# Antibody replacements against a Paenibacillus KTSC domain-containing protein

Target sequence: MMIRLNEYRYKEEYTYHLLQSLKNGEAEVFRKDFQELHPSDRAHFFLELSESGRCRVYSVLSPGEFGELYAELTSGMQTRCMQELNRPPAAQMLNKSG

Starting antibody Fv, numbered sequentially along each chain: VH: EVQLQQSGPGLVKPSQTLSLTCAISGDSVSSTSAQWNWIRQSPSRGLEWLGRTLYRSRWKNDYAVSVKSRITINPDTSKNQFSLQLNSVTPEDTAVYYCARGESDEFYIGFYTGLDVWGQGTMVTVSS VL: QAVVTQPASVSGSPGQSITISCTGTSSGFGFYDNISWYQQHPGKAPKLIIYEVSKRPSGISYRFSGSKSGNTASLTISGLQAEDEANYYCSSQLFKASFGGGTKVTVL

Predicted starting complex, target first:
């Protein structure tokens, strides 16, 4: 049922698969396979993403799915997520500049 | 643009430590978008990745299993360099040593997209 | 020991197309789209010519193209020229790089 990433080759392959589905816009594949992970492994994968990678996750997870991920993050990372979610688009970066 | 300049002795005696340095221009050793690698090449083993260092909130090192017990890669932010130390060398460590930059994946910092900049190479002979 | 296998040599005449194969021998190679190719002339450092299976860095001729099917990645050099005579290495690289044994390309 849930996947625990215990072995290097398994962890590397699964991580690569998740990343490729995210980069290629295969949202349903990503959502399905991401949720096969144990919640702590979901958080670990998310923590290794760049801001660009995290923004892709925000765009593909439902609010409920993101809420489950969010609950597994440290308070520091939760704060960063909220800042990133509330950041205006680059083209509209507040013409007021935050 | 980004350039890597290697330095270090070309002759090392058996059982001693091989030490090489790679100076970086056009980028920072602490760049979160780059990974800093050492590779060696010999006629018998071809190209062999030895390890890397990268910075993400803290320094992270990864080493090839074959040398893990003997290798250290150290960044030096003040000189914008990174070094290779390989302890207890034998003649089997004779090779051309290269440093190389890997650009981190746009989305997953632990991955990289290839070794896009290479140093000039340093021939290291391990012999009495 | 290389995890991937390349032919030892490939030859072609000027103007022809040649293809170099890179076949994974370990489990999981076929999942990876993080395949790169390097060109190395004698006495020189390797040079990245293809990354992420099929992408070319700036300054690399589009005579060089890459593809992957199953466990085999391929580098194709079209319009073969004398300066293409070199060794070519494939690499599978995620957290650690693994290089093939290299293929010597000879231009007849």
């Amino acid at each position: 049922m849930m996947i625990r990433l215990n072995e290097y080759r398994y962890k590397e392959e699964y991580t690569y698969h998740l990343l490729q589905s995210l980069k290629n816009g295969e949202a349903e594949v990503f959502r399905k396979d991401f949720q096969e992970l144990h919640p702590s492994d979901r958080a670990h994968f998310f923590l290794e993403l760049s801001e660009s990678g995290r923004c892709r996750v925000y765009s593909v997870l439902s609010p409920g799915e993101f809420g489950e991920l969010y609950a597994e993050l440290t308070s520091g990372m939760q704060t960063r997520c909220m800042q990133e979610l509330n950041r205006p688009p680059a083209a509209q970066m507040l013409n007021k500049s935050g | 643009e980004v350039q890597l300049q290697q330095s270090g002795p070309g002759l090392v005696k058996p059982s001693q430590t091989l030490s090489l340095t790679c100076a970086i221009s056009g980028d920072s050793v602490s760049s979160t978008s780059a990974q800093w690698n050492w590779i060696r090449q010999s006629p018998s083993r071809g190209l062999e990745w030895l390890g890397r260092t990268l910075y993400r909130s803290r320094w992270k090192n990864d080493y090839a299993v074959s040398v893990k017990s003997r290798i250290t890669i150290n960044p030096d932010t003040s000189k914008n360099q990174f070094s290779l130390q390989l302890n207890s060398v034998t003649p089997e460590d004779t090779a051309v040593y290269y440093c190389a930059r890997g650009e981190s994946d746009e989305f997953y910092i632990g991955f990289y997209t290839g070794l896009d900049v290479w140093g000039q190479g340093t021939m290291v002979t391990v012999s009495s | 020991q290389a995890v991937v296998t390349q032919p030892a040599s490939v030859s072609g005449s000027p103007g022809q197309s040649i293809t170099i194969s890179c076949t994974g021998t370990s489990s999981g190679f076929g999942f990876y789209d993080n395949i790169s190719w390097y060109q190395q002339h004698p006495g020189k450092a390797p040079k990245l010519i293809i990354y992420e299976v099929s992408k070319r860095p700036s300054g690399i001729s589009y005579r060089f193209s890459g593809s992957k099917s199953g466990n085999t990645a391929s580098l194709t050099i079209s319009g073969l020229q004398a300066e293409d005579e070199a060794n070519y290495y494939c690499s599978s690289q995620l957290f650690k790089a693994s290089f093939g044994g290299g293929t010597k390309v000879t231009v007849l």

All structures and binding effects here are a model's predictions, not measurements.

## Variant 1

Do heavy-chain D to T at position 105 and F to I at position 107 improve or worsen predicted binding? They worsen it. In the parent sequence, D105 forms a salt bridge with target K23, and F107 rests against target K23, S52, G53 and R56. The variant cannot be placed reliably, but threonine lacks the charge for that bridge.

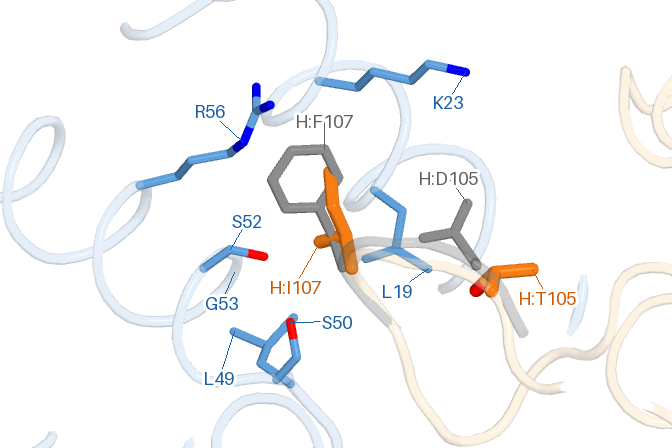
Heavy-chain replacements 105 and 107 near target K23, S52 and R56, with old side chains gray, new ones orange and target residues blue. Each close-up shows one of several predicted models, with close polar atoms joined by dashes; the text counts only contacts that most of the models share.

## Variant 2

Are light-chain D to E at position 33 and L to V at position 94 predicted to raise affinity? No, it is about unchanged. E33 only grazes target Y16, losing a backbone hydrogen bond, while V94 keeps leucine's contacts with target E12 and Y16.

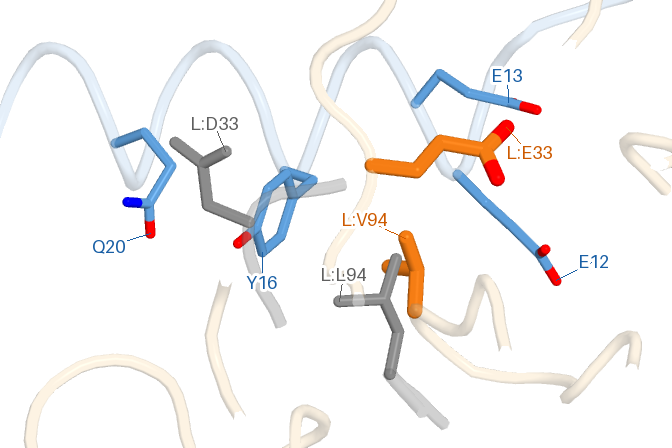
Light-chain replacements 33 and 94 near target E12 and Y16.

## Variant 3

How do light-chain Y to L at position 32 and D to N at position 33 alter the modelled interaction? They leave its strength much the same. L32 keeps target Y16 but loses E13, and N33 preserves the backbone hydrogen bond to Y16.

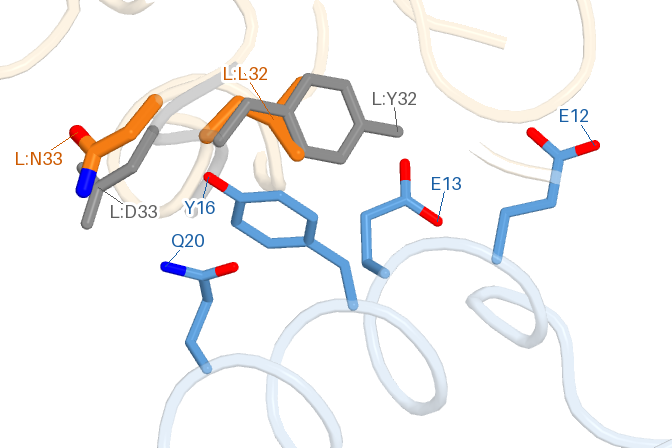
Light-chain replacements 32 and 33 near target E13 and Y16.

## Variant 4

What do heavy-chain F to L at position 107 and light-chain F to Y at position 95 do to predicted binding strength? It increases. L107 keeps phenylalanine's neighbors and also reaches target L19, a plausible hydrophobic gain. Y95 meets target E12 as before. Either could be responsible, and both enter the parent sequence.

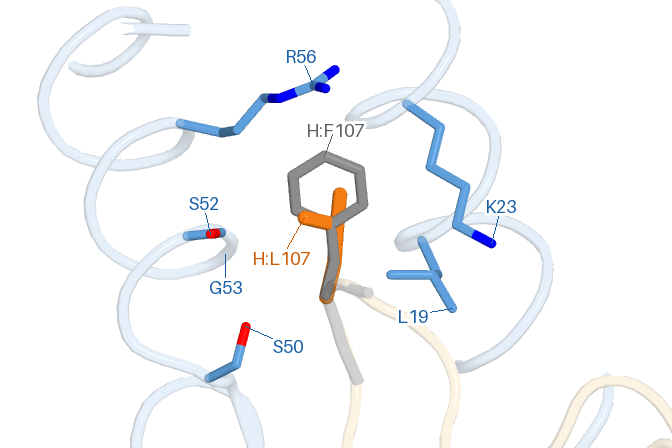
Heavy-chain F to L at position 107 near target L19, K23 and R56.

## Variant 5

Could heavy-chain F to I at position 111 and light-chain L to K at position 94 give a tighter hold? No, the predicted hold is far looser, with no dependable placement. F111 covers target T15, Y16 and L19, and L94 touches Y16. Removing a ring and adding a charge may both disturb this largely nonpolar patch.

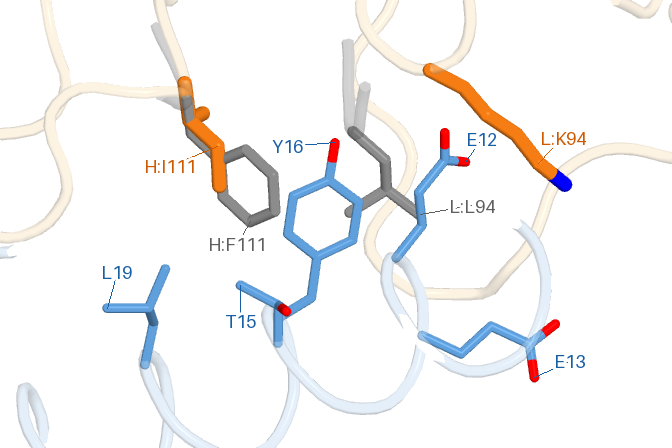
Heavy-chain replacement 111 and light-chain replacement 94 near target T15, Y16 and L19.

## Variant 6

Is predicted binding better or worse with heavy-chain K to I at position 60 and Y to K at position 108? Far worse, and the arrangement is uncertain. Isoleucine cannot keep K60's salt bridge with target E48. Lysine probably suits Y108's hydrophobic neighbors, target L19, F45 and L49, poorly.

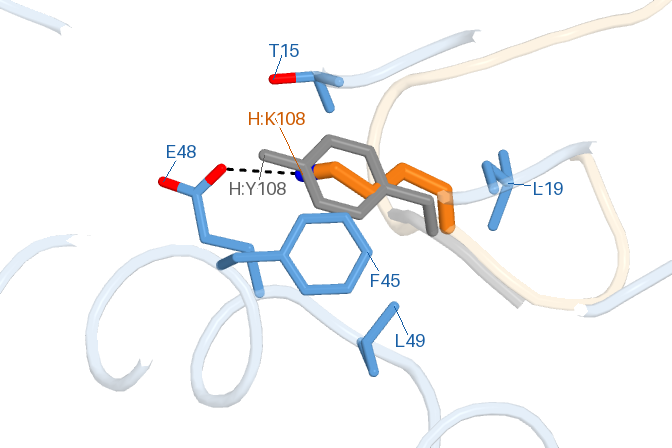
Heavy-chain Y to K at position 108 near target L19, F45 and E48.

## Variant 7

Do heavy-chain F to Y at position 111 and light-chain N to P at position 34 bring an expected affinity gain? No, a large loss, without a trustworthy complex. The added hydroxyl may fit badly by target T15, Y16 and L19. N34 only brushes Y16, but proline could distort its loop.

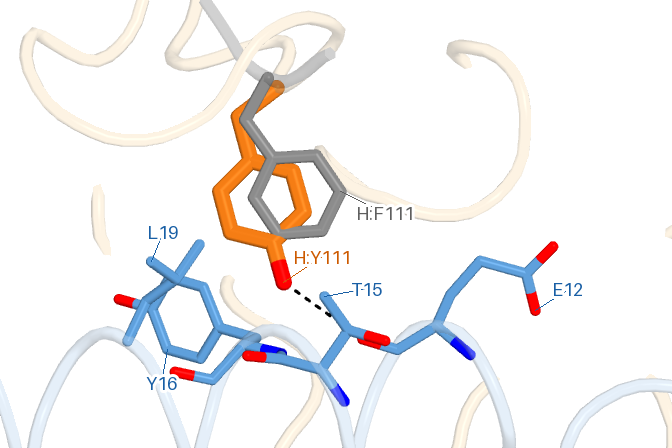
Heavy-chain F to Y at position 111 near target T15, Y16 and L19.

## Variant 8

How does the modelled interaction respond to heavy-chain S to L at position 57 and light-chain F to I at position 29? It is enhanced. L57 skims target L47, where serine had no steady contact. I29 gives up target Y8, E13, Y14 and H17, while light-chain F31 gains Y16. These contacts do not readily explain the improvement. Both replacements carry forward.

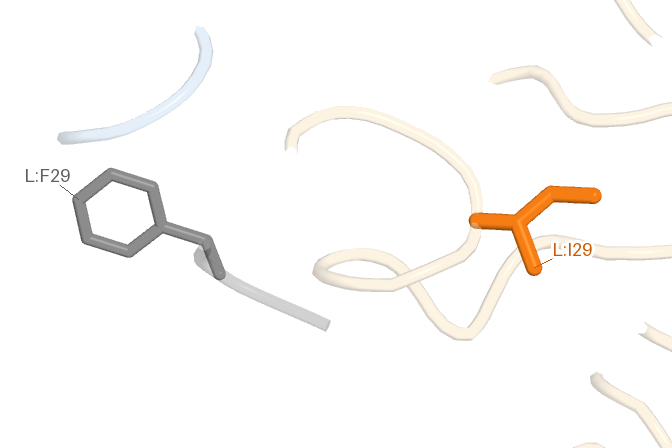
Light-chain F to I at position 29, with the old binder overlaid on the new pose and no target residue close enough to draw.

## Variant 9

What is the impact of heavy-chain L to F at position 107 and light-chain Y to F at position 95? Predicted binding strength decreases. F107 loses target L19, while F95 keeps target E12 and adds T15. This reversal supports the pair from variant 4 without separating their effects.

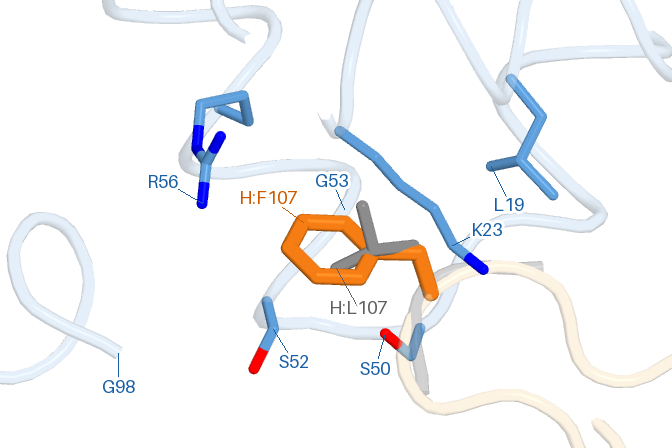
Heavy-chain L to F at position 107 near target L19, K23 and R56.

## Variant 10

Might heavy-chain L to F at position 107 and light-chain D to P at position 33 tighten the hold? No, it is predicted to loosen. F107 loses target L19 and R56. P33, which has no backbone NH, loses the hydrogen bond to target Y16.

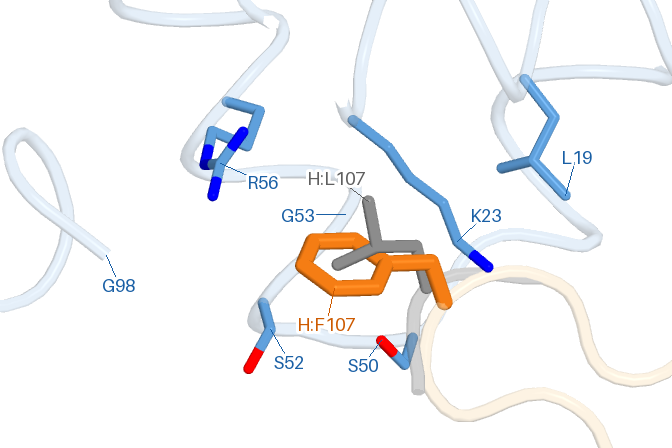
Heavy-chain L to F at position 107 near target L19, S52 and R56.

## Variant 11

Do heavy-chain I to P at position 109 and light-chain D to N at position 33 help or hurt predicted binding? They improve it greatly. P109 trades a backbone hydrogen bond with target E48 for contact with target L49 and S50, and may steady CDR-H3. N33 retains the bond to target Y16. Heavy-chain R56 and light-chain Y32 gain hydrogen bonds to the backbones of target L47 and E13, respectively. N33's neutral showing in variant 3 points toward proline, though neither is tested alone. Both join the parent sequence.

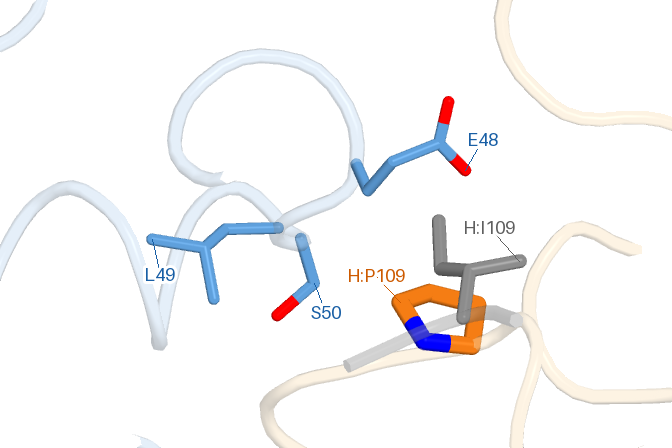
Heavy-chain I to P at position 109 near target E48, L49 and S50.

## Variant 12

Does computed affinity rise with heavy-chain Y to L at position 108 and light-chain Y to L at position 32? No, it falls sharply. L108 picks up target L49 but loses T15 and F45, suggesting that a ring fills this site better. L32 loses target E13 and Y16, although this replacement is tolerated in variant 3.

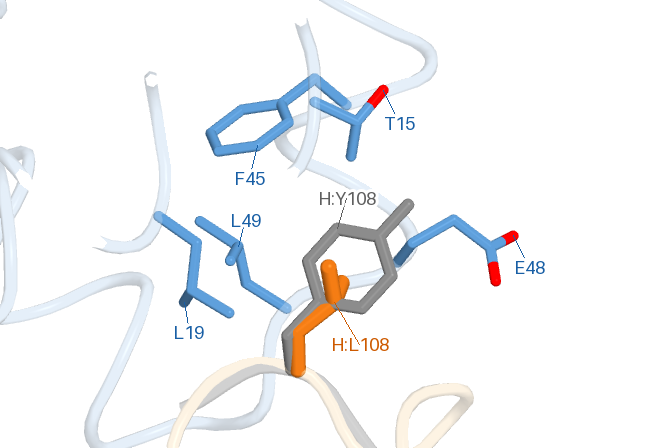
Heavy-chain Y to L at position 108 near target T15, L19 and F45.

## Variant 13

How do heavy-chain G to P at position 110 and light-chain F to N at position 31 change the predicted interaction? Its strength is essentially unaltered. P110 newly touches target E48, and N31 exchanges target Y16 for a hydrogen bond to E13. Heavy-chain R56 trades its E48 salt bridge for bonds to the target's backbone, so gains and losses may cancel.

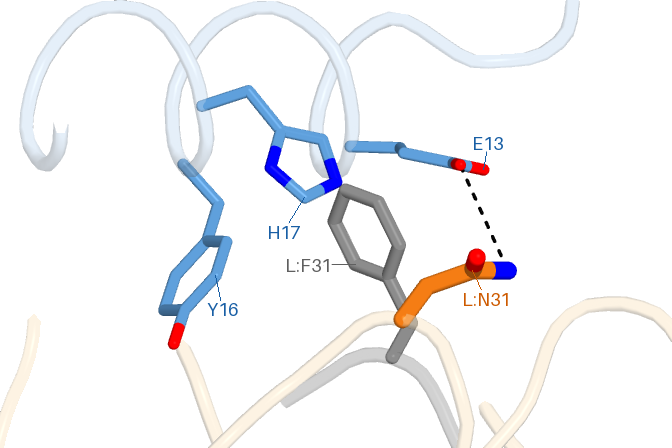
Light-chain F to N at position 31 near target E13 and Y16.

## Variant 14

How do heavy-chain R to V at position 56 and light-chain N to W at position 34 affect predicted binding strength? It is about unaffected. V56 still touches target E48 but loses the salt bridge and the bond to target L47. W34 settles against target Y16, and heavy-chain L57 against target L47 and R80, perhaps compensating.

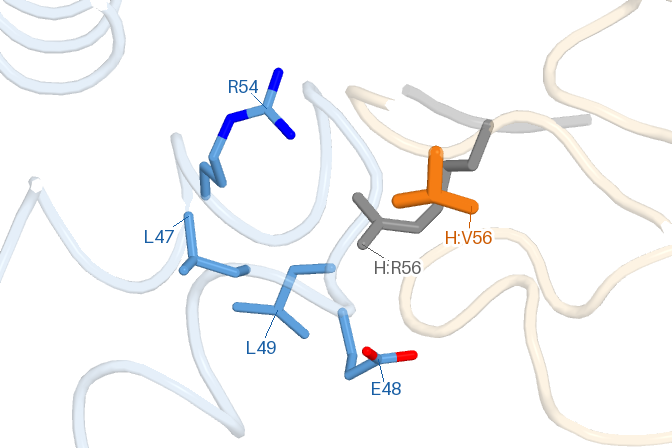
Heavy-chain R to V at position 56 near target L47 and E48.

## Variant 15

Could heavy-chain E to W at position 106 and P to K at position 109 strengthen the hold? No, the modelled hold is much looser. W106 adds target K23 and R56, but heavy-chain L107 loses that arginine. K109 restores the backbone bond with target E48 and loses L49. Crowding or a more flexible loop could be responsible.

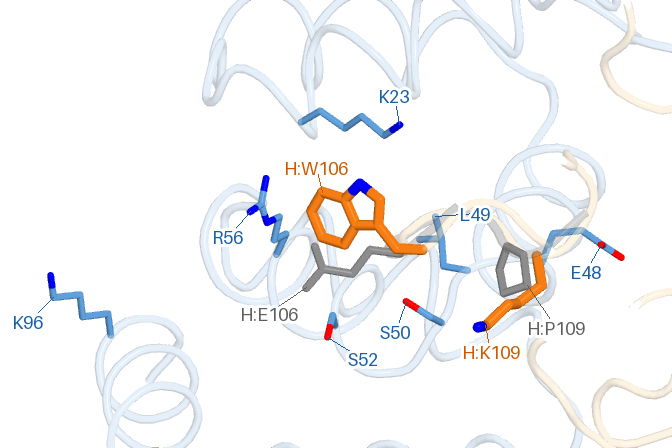
Heavy-chain replacements 106 and 109 near target K23, E48, L49 and R56.

## Variant 16

Do heavy-chain L to Y at position 107 and F to H at position 111 improve or worsen predicted binding? They worsen it greatly. Y107 gains a hydrogen bond to target R56 but loses L19. The smaller, polar H111 loses target Y16 and hardly reaches T15 and L19, probably leaving that patch poorly covered.

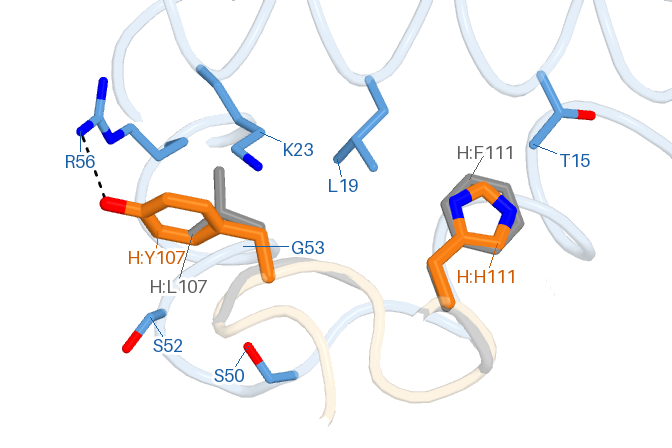
Heavy-chain replacements 107 and 111 near target T15, L19 and R56.

## Variant 17

Are heavy-chain L to R at position 107 and P to Y at position 109 expected to raise affinity? No, it drops steeply, and no reliable arrangement emerges. Arginine may be repelled by L107's neighbors, target K23 and R56. Tyrosine may crowd proline's site by target L49 and S50.

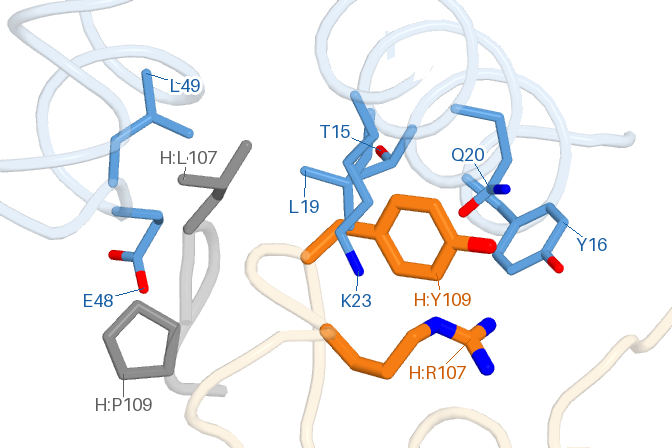
Heavy-chain replacements 107 and 109, overlaid on the earlier pose, near target L19, K23 and L49.

## Variant 18

How do heavy-chain R to I at position 56 and L to F at position 107 alter the modelled interaction? Its strength stays similar. I56 loses the salt bridge with target E48, and F107 loses target L19. Heavy-chain L57 gains target L47, M77 and R80, which may offset both losses.

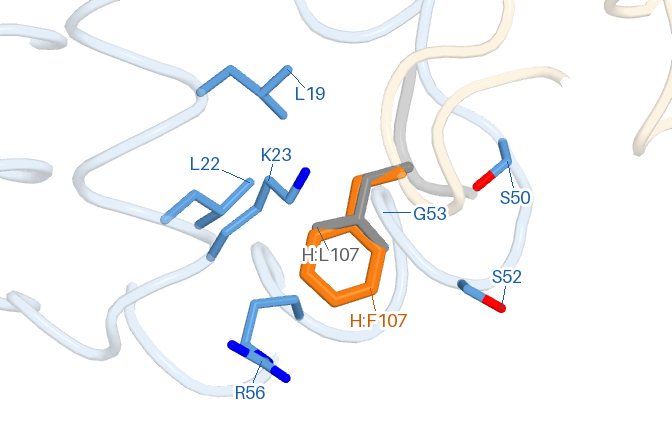
Heavy-chain L to F at position 107 near target L19, K23 and R56.

## What the predictions favor

The best design is variant 11, with a confidently modelled interface and far better predicted binding than the start. It carries heavy-chain L57, L107 and P109 and light-chain I29, N33 and Y95.

Final sequence: VH: EVQLQQSGPGLVKPSQTLSLTCAISGDSVSSTSAQWNWIRQSPSRGLEWLGRTLYRLRWKNDYAVSVKSRITINPDTSKNQFSLQLNSVTPEDTAVYYCARGESDELYPGFYTGLDVWGQGTMVTVSS VL: QAVVTQPASVSGSPGQSITISCTGTSSGIGFYNNISWYQQHPGKAPKLIIYEVSKRPSGISYRFSGSKSGNTASLTISGLQAEDEANYYCSSQLYKASFGGGTKVTVL

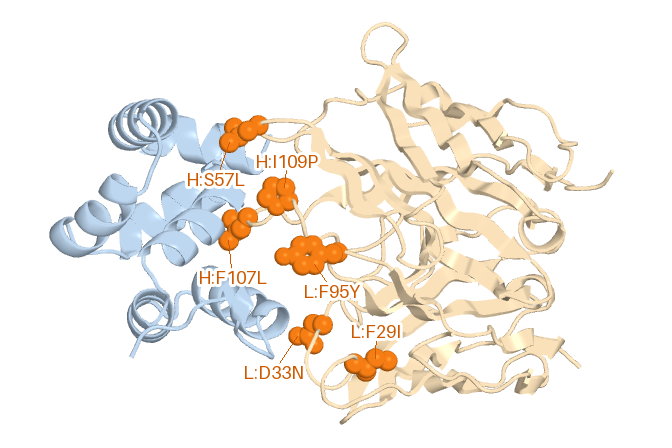
The final complex, with the target pale blue, the binder pale orange and side chains that differ from the start as orange spheres.

Because replacements come in pairs, single-position preferences are inferences. CDR-H3 carries the interface. The predictions favor heavy-chain Y108 against target T15, L19, F45 and E48, F111 against target T15, Y16 and L19, and P109 beside target L49 and S50. Heavy-chain position 107 suits leucine, which reaches target L19, although phenylalanine is tolerated in one pairing. Heavy-chain D105 supplies a negative charge for target K23.

The light chain covers target E12, E13 and Y16 and is more forgiving, with Y32, N33, L94 and Y95 in the best design. Heavy-chain position 56 also accepts hydrophobic side chains in the pairs tried.

The predictions disfavor positive charges at heavy-chain positions 107 to 109, prolines at light-chain positions 33 and 34, and every tested departure from heavy-chain Y108 or F111.